Tuning a nanobody against a DUF3107 family protein

The starting design is a 116-residue nanobody that sits against a helix and a neighbouring strand of its target, a DUF3107 family protein from Actinomycetota. All structures and outcomes here are model predictions, not experimental results.

Target sequence: MADAQRVEIGFEGGQVVSARLAEDDLKDLRKQLEKGGWHDLHTEDGVIAVYLGRVAFLRIESGANRVGFGSVD

Starting nanobody: QVQLQESGGGLVQAGGSLRLSCVASGRDIDSNRMVWFRQAPGKERKFVAAIRHKKTKYAESVKGRFTISRDNAKNTVHLQMNSLKPEDTAVYYCHSEYRHYNEEYWGKGTQVTVSS

Folding the sequences together gives this model.
Amino acid sequence: MADAQRVEIGFEGGQVVSARLAEDDLKDLRKQLEKGGWHDLHTEDGVIAVYLGRVAFLRIESGANRVGFGSVD
Amino acid sequence: QVQLQESGGGLVQAGGSLRLSCVASGRDIDSNRMVWFRQAPGKERKFVAAIRHKKTKYAESVKGRFTISRDNAKNTVHLQMNSLKPEDTAVYYCHSEYRHYNEEYWGKGTQVTVSS
Repeated sequence: MADAQRVEIGFEGGQVVSARLAEDDLKDLRKQLEKGGWHDLHTEDGVIAVYLGRVAFLRIESGANRVGFGSVD
Repeated sequence: QVQLQESGGGLVQAGGSLRLSCVASGRDIDSNRMVWFRQAPGKERKFVAAIRHKKTKYAESVKGRFTISRDNAKNTVHLQMNSLKPEDTAVYYCHSEYRHYNEEYWGKGTQVTVSS
């Protein structure tokens, strides 16, 4: 299974969407941010259609320790 | 708009090899899922192989014999076909689709004929 990364997509007006995206889907999102428009995010919980023309930031979590107690994911 | 053009088909003896190419024009296909389908006479169009980024998938009937690859600099996808069999005879179609909104394109096909 490809590793998924947690991301936060911040929109103008302050709304934030959190999702886990597969590596290739995150790559596609980063490329499409340059173009804008509607974009289907394929998350573990389903598909979220977002309008990229109003995105203010994308935060990509740099990884969490998945082994042992005290890890955050 | 994306337009797809297949090439590389032809007549080949069983056991031989062919390399198909699918060239896209209009927009880059770097993020698209590129698929080869084939249609034998009188049969339904069937999946052969697909590639999205670096992940590939193959029909069981072609695993180990066919290799799909992409050259993003040339906006091109290839299908290397080795150890060809008469049952591989078909029109081969290139197909492009995008995961993040509903958009797809088809090529016009290239004929592959494998003789005994």

Numbering runs sequentially along each chain, not by an antibody scheme. In the binder's CDR1 loop, D28 and D30 form salt bridges with target K31, and S31 hydrogen-bonds to target D28. In CDR2, R52 pairs with target D25 and D28, H53 lies against the helix, and K55 pairs with target D24. In CDR3, R99 and H100 touch both helix and strand. Each variant changes the binder and is compared with the parent sequence, the best design so far.

Problem: For binding to the target, is the R52N variant an upgrade or a downgrade?

Solution: A large predicted downgrade. Binder R52 forms salt bridges with target D25 and D28, and with asparagine the nanobody has no reliable placement. A short, neutral side chain probably cannot span the two carboxylates.

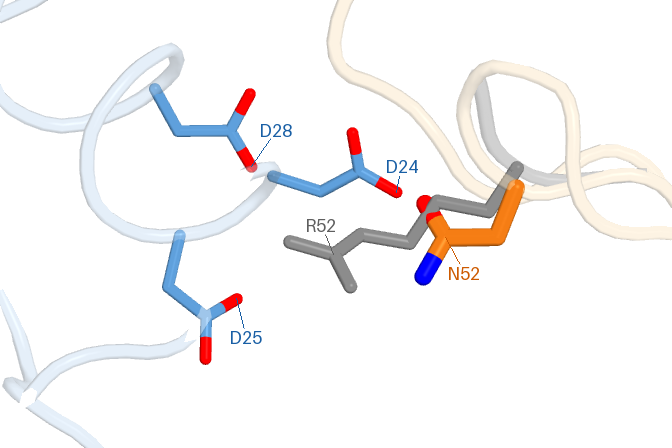
R52N overlaid on the parent's pose near target D24, D25 and D28, with the old side chain gray, the new one orange and target residues blue. In every panel, a dashed line is a polar contact in that particular model; the text follows the consensus of the predictions, so the two can differ.

Problem: Quick sanity check on H53Y: gain, loss, or wash?

Solution: A heavy predicted loss. Binder H53 rests against target D24 and K27 and hydrogen-bonds to target D28. The variant finds no convincing fit, perhaps because the larger ring cannot occupy that spot and keep the bond.

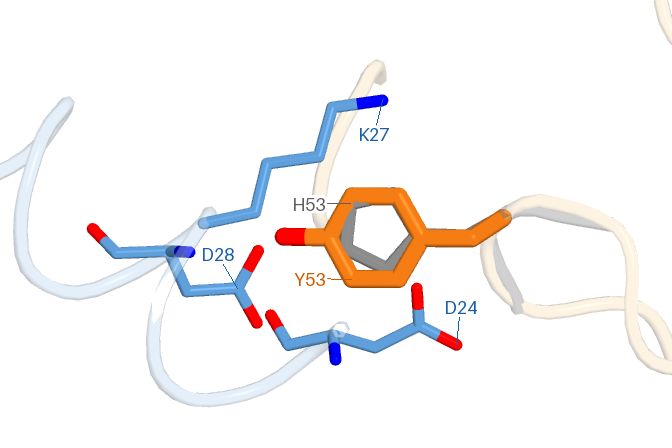
H53Y overlaid on the parent's pose, with target D24, K27 and D28.

Problem: H100F would impair recognition of the target. True?

Solution: True, predicted recognition is badly impaired. Binder H100 nestles against target D25, D28 and H39, hydrogen-bonding to target D28 and the backbone of target D40. Phenylalanine's ring cannot make such bonds, which may be why the binding mode becomes uncertain.

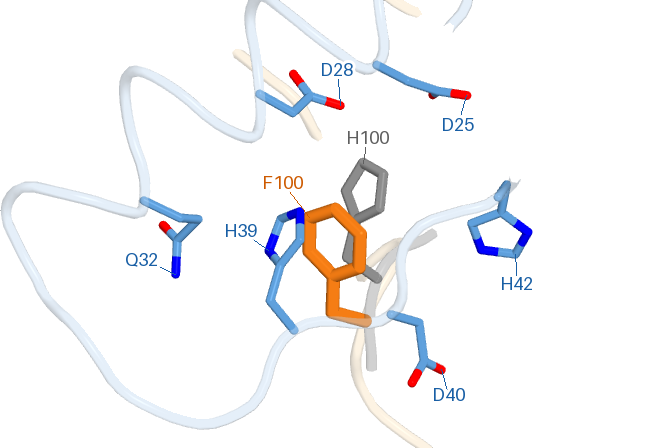
H100F overlaid on the parent's pose, with target D25, D28, H39 and D40.

Problem: What does Y101N do to the binder's affinity for the target?

Solution: It raises predicted affinity greatly. Binder Y101 only grazes target Q32, W38 and D40, and asparagine grazes just D40. Elsewhere, binder D28 gains a salt bridge with target K35, and binder H100 a hydrogen bond to target H39. Removing the ring may let the other residues settle better. Y101N joins the parent sequence.

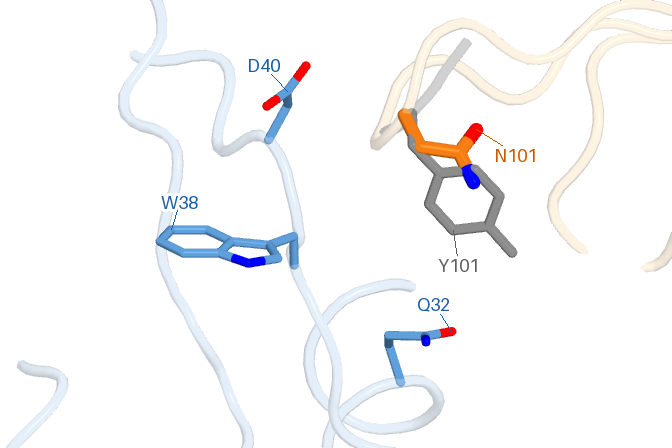
Y101N with target Q32, W38 and D40.

Problem: Will the target be bound less tightly after S31H?

Solution: Yes, far less tightly, by prediction. Binder S31 sits against target D28 and hydrogen-bonds to it, whereas histidine leaves no dependable arrangement of the complex. The space probably suits only a small side chain.

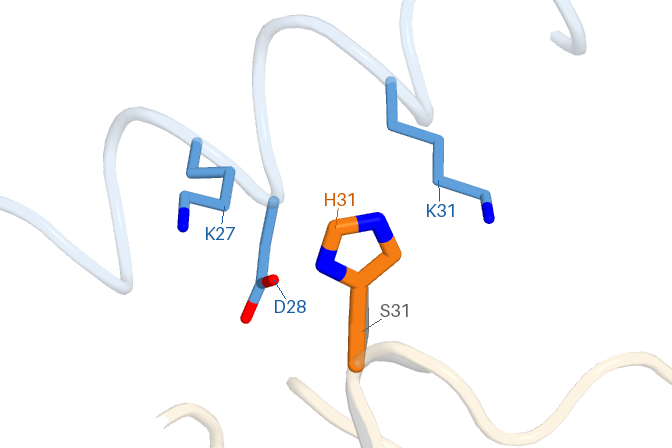
S31H overlaid on the parent's pose, with target K27, D28 and K31.

Problem: Is the R52L variant an upgrade or a downgrade for binding?

Solution: A severe predicted downgrade. Leucine offers neither charge nor hydrogen bonds to target D25 and D28, the arginine's partners, and the nanobody cannot be placed with confidence. This acidic patch appears to be a poor home for a hydrocarbon side chain.

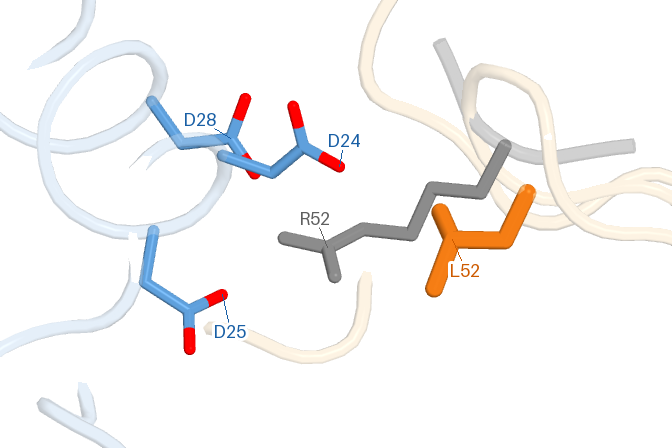
R52L with target D24, D25 and D28.

Problem: Y98F together with N102E: gain, loss, or wash?

Solution: A large predicted loss, with no trustworthy fit. In the parent, binder Y98 hydrogen-bonds to target Q32, and binder N102 brushes target D40. Losing the hydroxyl could break that bond, and glutamate could repel the aspartate, but the two effects cannot be separated.

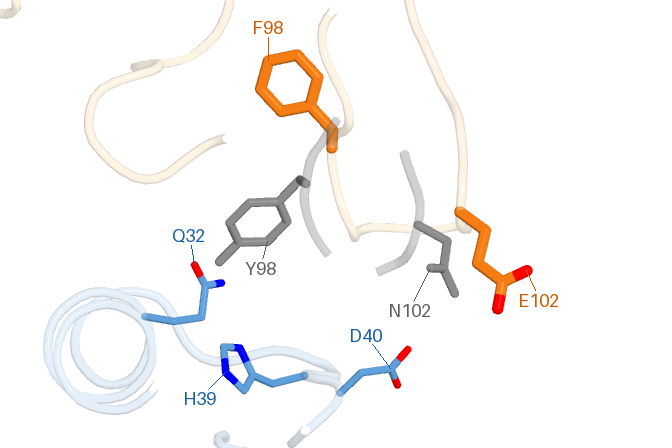
Y98F and N102E overlaid on the parent's pose, with target Q32, H39 and D40.

Problem: R99V would impair recognition of the target. True?

Solution: True, modelled recognition suffers greatly. Binder R99 lies against target D25 and H42, making a salt bridge to the first and hydrogen bonds to the second. Valine keeps no lasting contact. Binder H100 also loses hydrogen bonds to target H39 and the D40 backbone, and binder H53 loses its packing against target K27. New contacts from binder Y98 to target Q32 and H39 apparently cannot compensate.

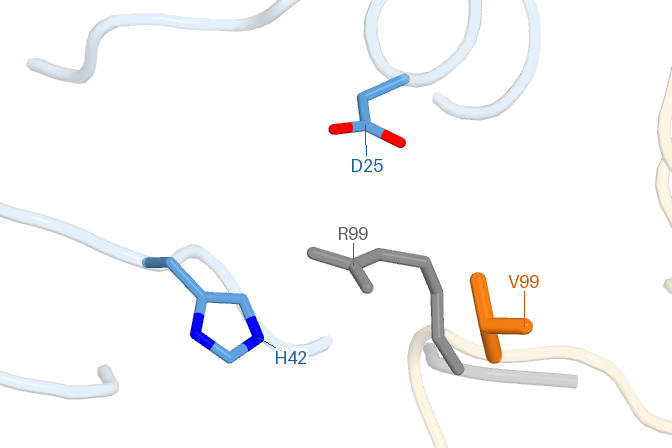
R99V with target D25 and H42.

Problem: What do K57E and N101R together do to affinity?

Solution: They raise predicted affinity. Where binder N101 skims target D40, arginine lies against target W38, and binder D30 gains packing against target K31. Binder position 57 makes no sustained contact before or after. Arginine's flat, charged end suits an aromatic ring, a plausible source of the gain, though neither change is tested alone. Both enter the parent sequence.

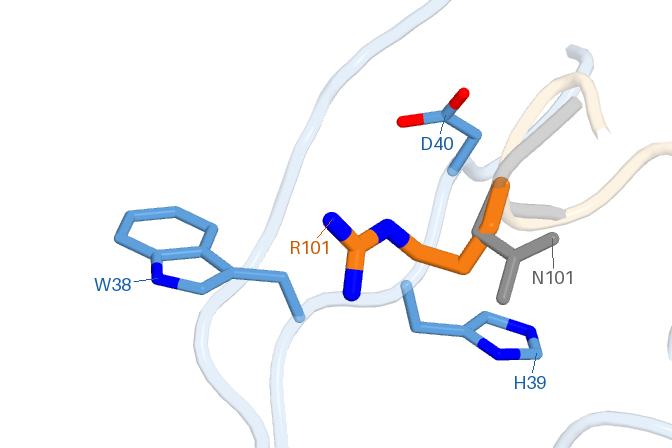
N101R with target W38, H39 and D40.

Problem: Will the target be bound less tightly after S31T?

Solution: Yes, binding is expected to weaken. Threonine still touches target D28 but loses serine's hydrogen bond to it. Target K31 loses its salt bridge with binder D28 and its packing with binder D30, although binder R52 gains contact with target D24. Even one extra methyl group seems to disturb CDR1.

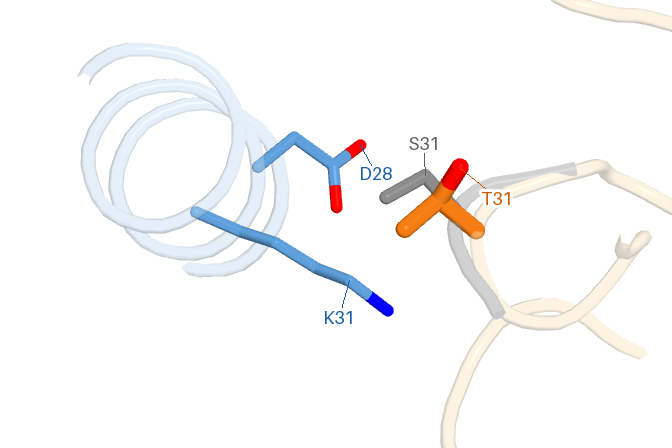
S31T with target D28 and K31.

Problem: Is the variant with D28E and R52Y an upgrade or a downgrade for binding?

Solution: A predicted downgrade. Binder E28 keeps the salt bridge to target K31 but not the one to target K35. Binder Y52 leans on target D24 and replaces arginine's salt bridges to target D25 and D28 with hydrogen bonds. Tyrosine seems to have the reach without the charge, but either change could account for the decline.

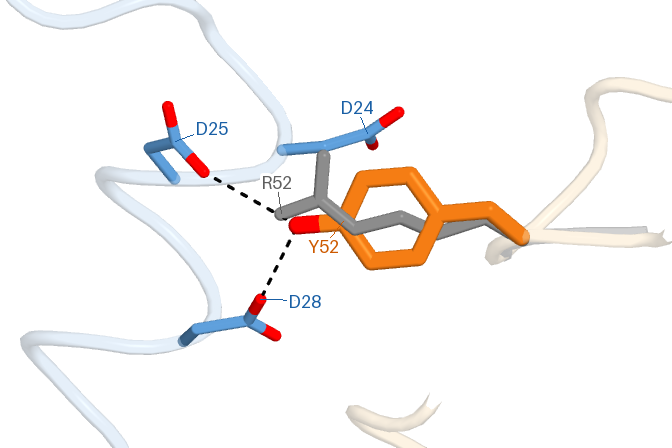
R52Y with target D24, D25 and D28.

Problem: A quick check on R52N with R101K: gain, loss, or wash?

Solution: A steep predicted loss. The parent's arginines engage target D25 and D28 from position 52 and target W38 from position 101, while the variant has no clear binding mode. R52N is very damaging alone in the starting design, so it probably suffices here, leaving the effect of lysine unknown.

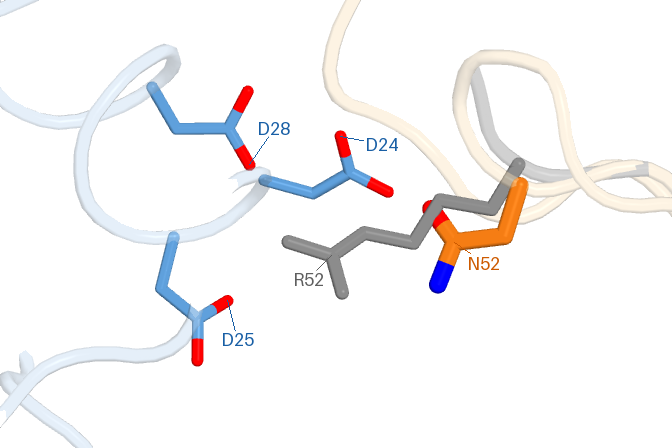
R52N overlaid on the parent's pose, with target D24, D25 and D28.

Problem: Y98W with R101I would impair recognition of the target. True?

Solution: True, computed recognition falls sharply, and the nanobody's placement becomes uncertain. Tryptophan may not reproduce binder Y98's hydrogen bond to target Q32, and branched isoleucine may not lie against target W38 as arginine does. Either or both could be responsible.

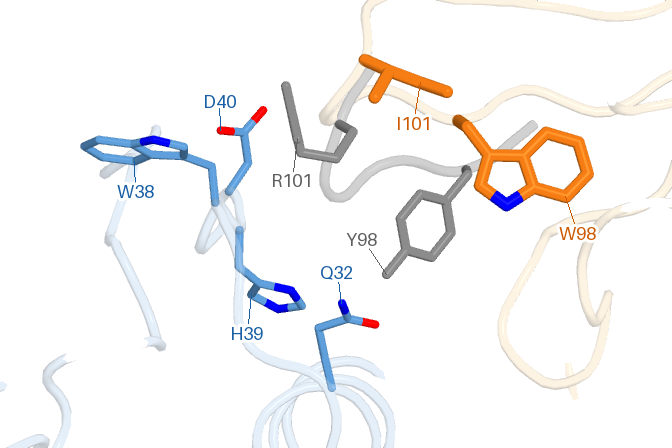
Y98W and R101I overlaid on the parent's pose, with target Q32, W38, H39 and D40.

Problem: What do Y98L and N102D do to the binder's affinity?

Solution: They lower predicted affinity greatly, leaving no reliable fit. Leucine lacks tyrosine's means of hydrogen-bonding to target Q32, and aspartate puts a negative charge where asparagine lightly touches target D40. As with Y98F and N102E, the lost hydroxyl and the added acid remain entangled.

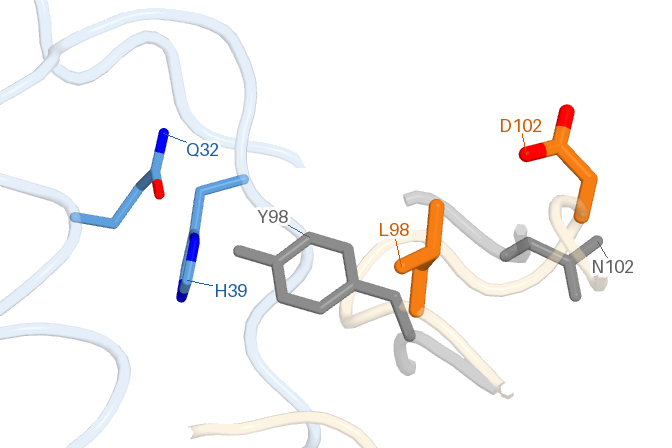
Y98L and N102D overlaid on the parent's pose, with target Q32 and H39.

Problem: Will the target be held less tightly after H100M?

Solution: Yes, much less tightly in the model. In this parent, binder H100 hydrogen-bonds to target D28, H39 and D40, and with methionine no convincing complex emerges. Since a flexible nonpolar chain and phenylalanine's ring both fare poorly, the site probably depends on histidine's polar nitrogens.

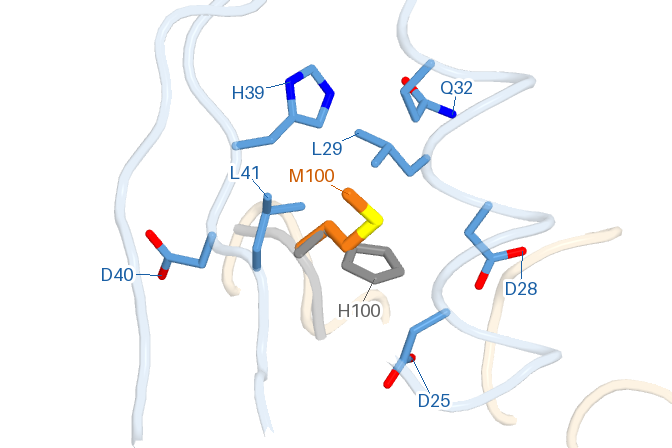
H100M with target D25, D28, H39 and D40.

Problem: For binding, is D30F with R52H an upgrade or a downgrade?

Solution: A major predicted downgrade, with the nanobody's position left in doubt. Binder D30 pairs with target K31, and binder R52 with target D25 and D28. Phenylalanine is uncharged and histidine is short and mostly neutral, so both sets of salt bridges are probably lost, though their separate costs are unknown.

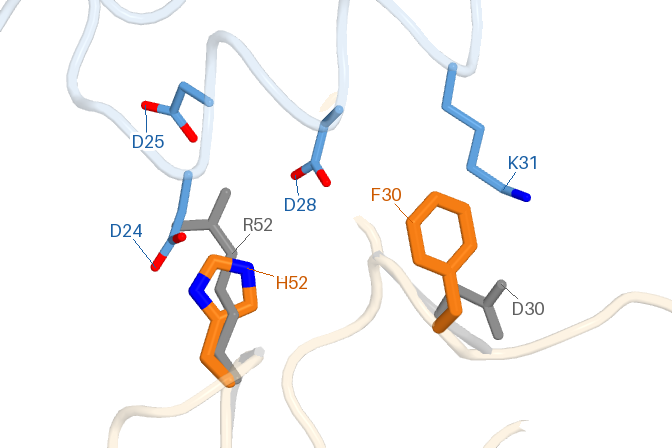
D30F and R52H overlaid on the parent's pose, with target D24, D25, D28 and K31.

The best design overall carries K57E and Y101R, the latter reached by way of asparagine. It is predicted to bind far better than the starting design, with a confidently modelled interface.

Final nanobody: QVQLQESGGGLVQAGGSLRLSCVASGRDIDSNRMVWFRQAPGKERKFVAAIRHKKTEYAESVKGRFTISRDNAKNTVHLQMNSLKPEDTAVYYCHSEYRHRNEEYWGKGTQVTVSS

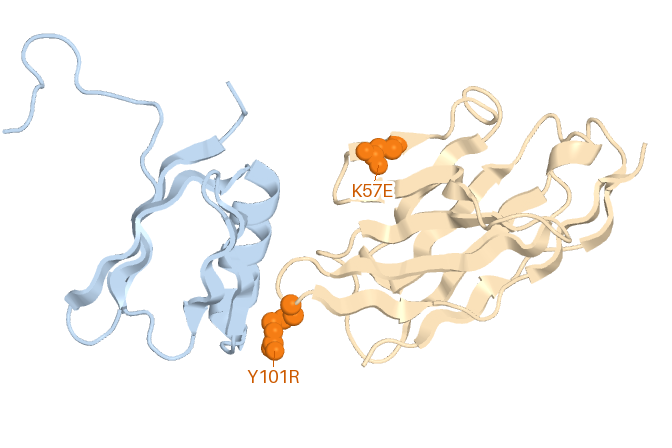
The whole final complex, with the target pale blue, the binder pale orange and the side chains changed by K57E and Y101R as orange spheres.

The predictions favor a binder that matches the charges along the target's helix. Acidic target D24, D25 and D28 are met by binder R52, K55 and R99, and basic target K31 and K35 by aspartates at binder positions 28 and 30. Around target D28, they favor compact hydrogen-bonding side chains: serine at binder position 31 and histidines at 53 and 100, the last also linking to target H39 and D40 on the strand. Binder Y98 supplies a hydrogen bond to target Q32, and binder R101 rests on target W38, though neither contribution is isolated. Position 101 has room for change, since asparagine alone does far better there than tyrosine.

The predictions disfavor shorter or neutral replacements for binder R52 and R99, extra bulk at positions 31 and 53, and nonpolar residues at 100. On the weaker evidence of paired changes, they also argue against replacing binder Y98, altering the two CDR1 aspartates, or putting an acid at binder position 102, near target D40.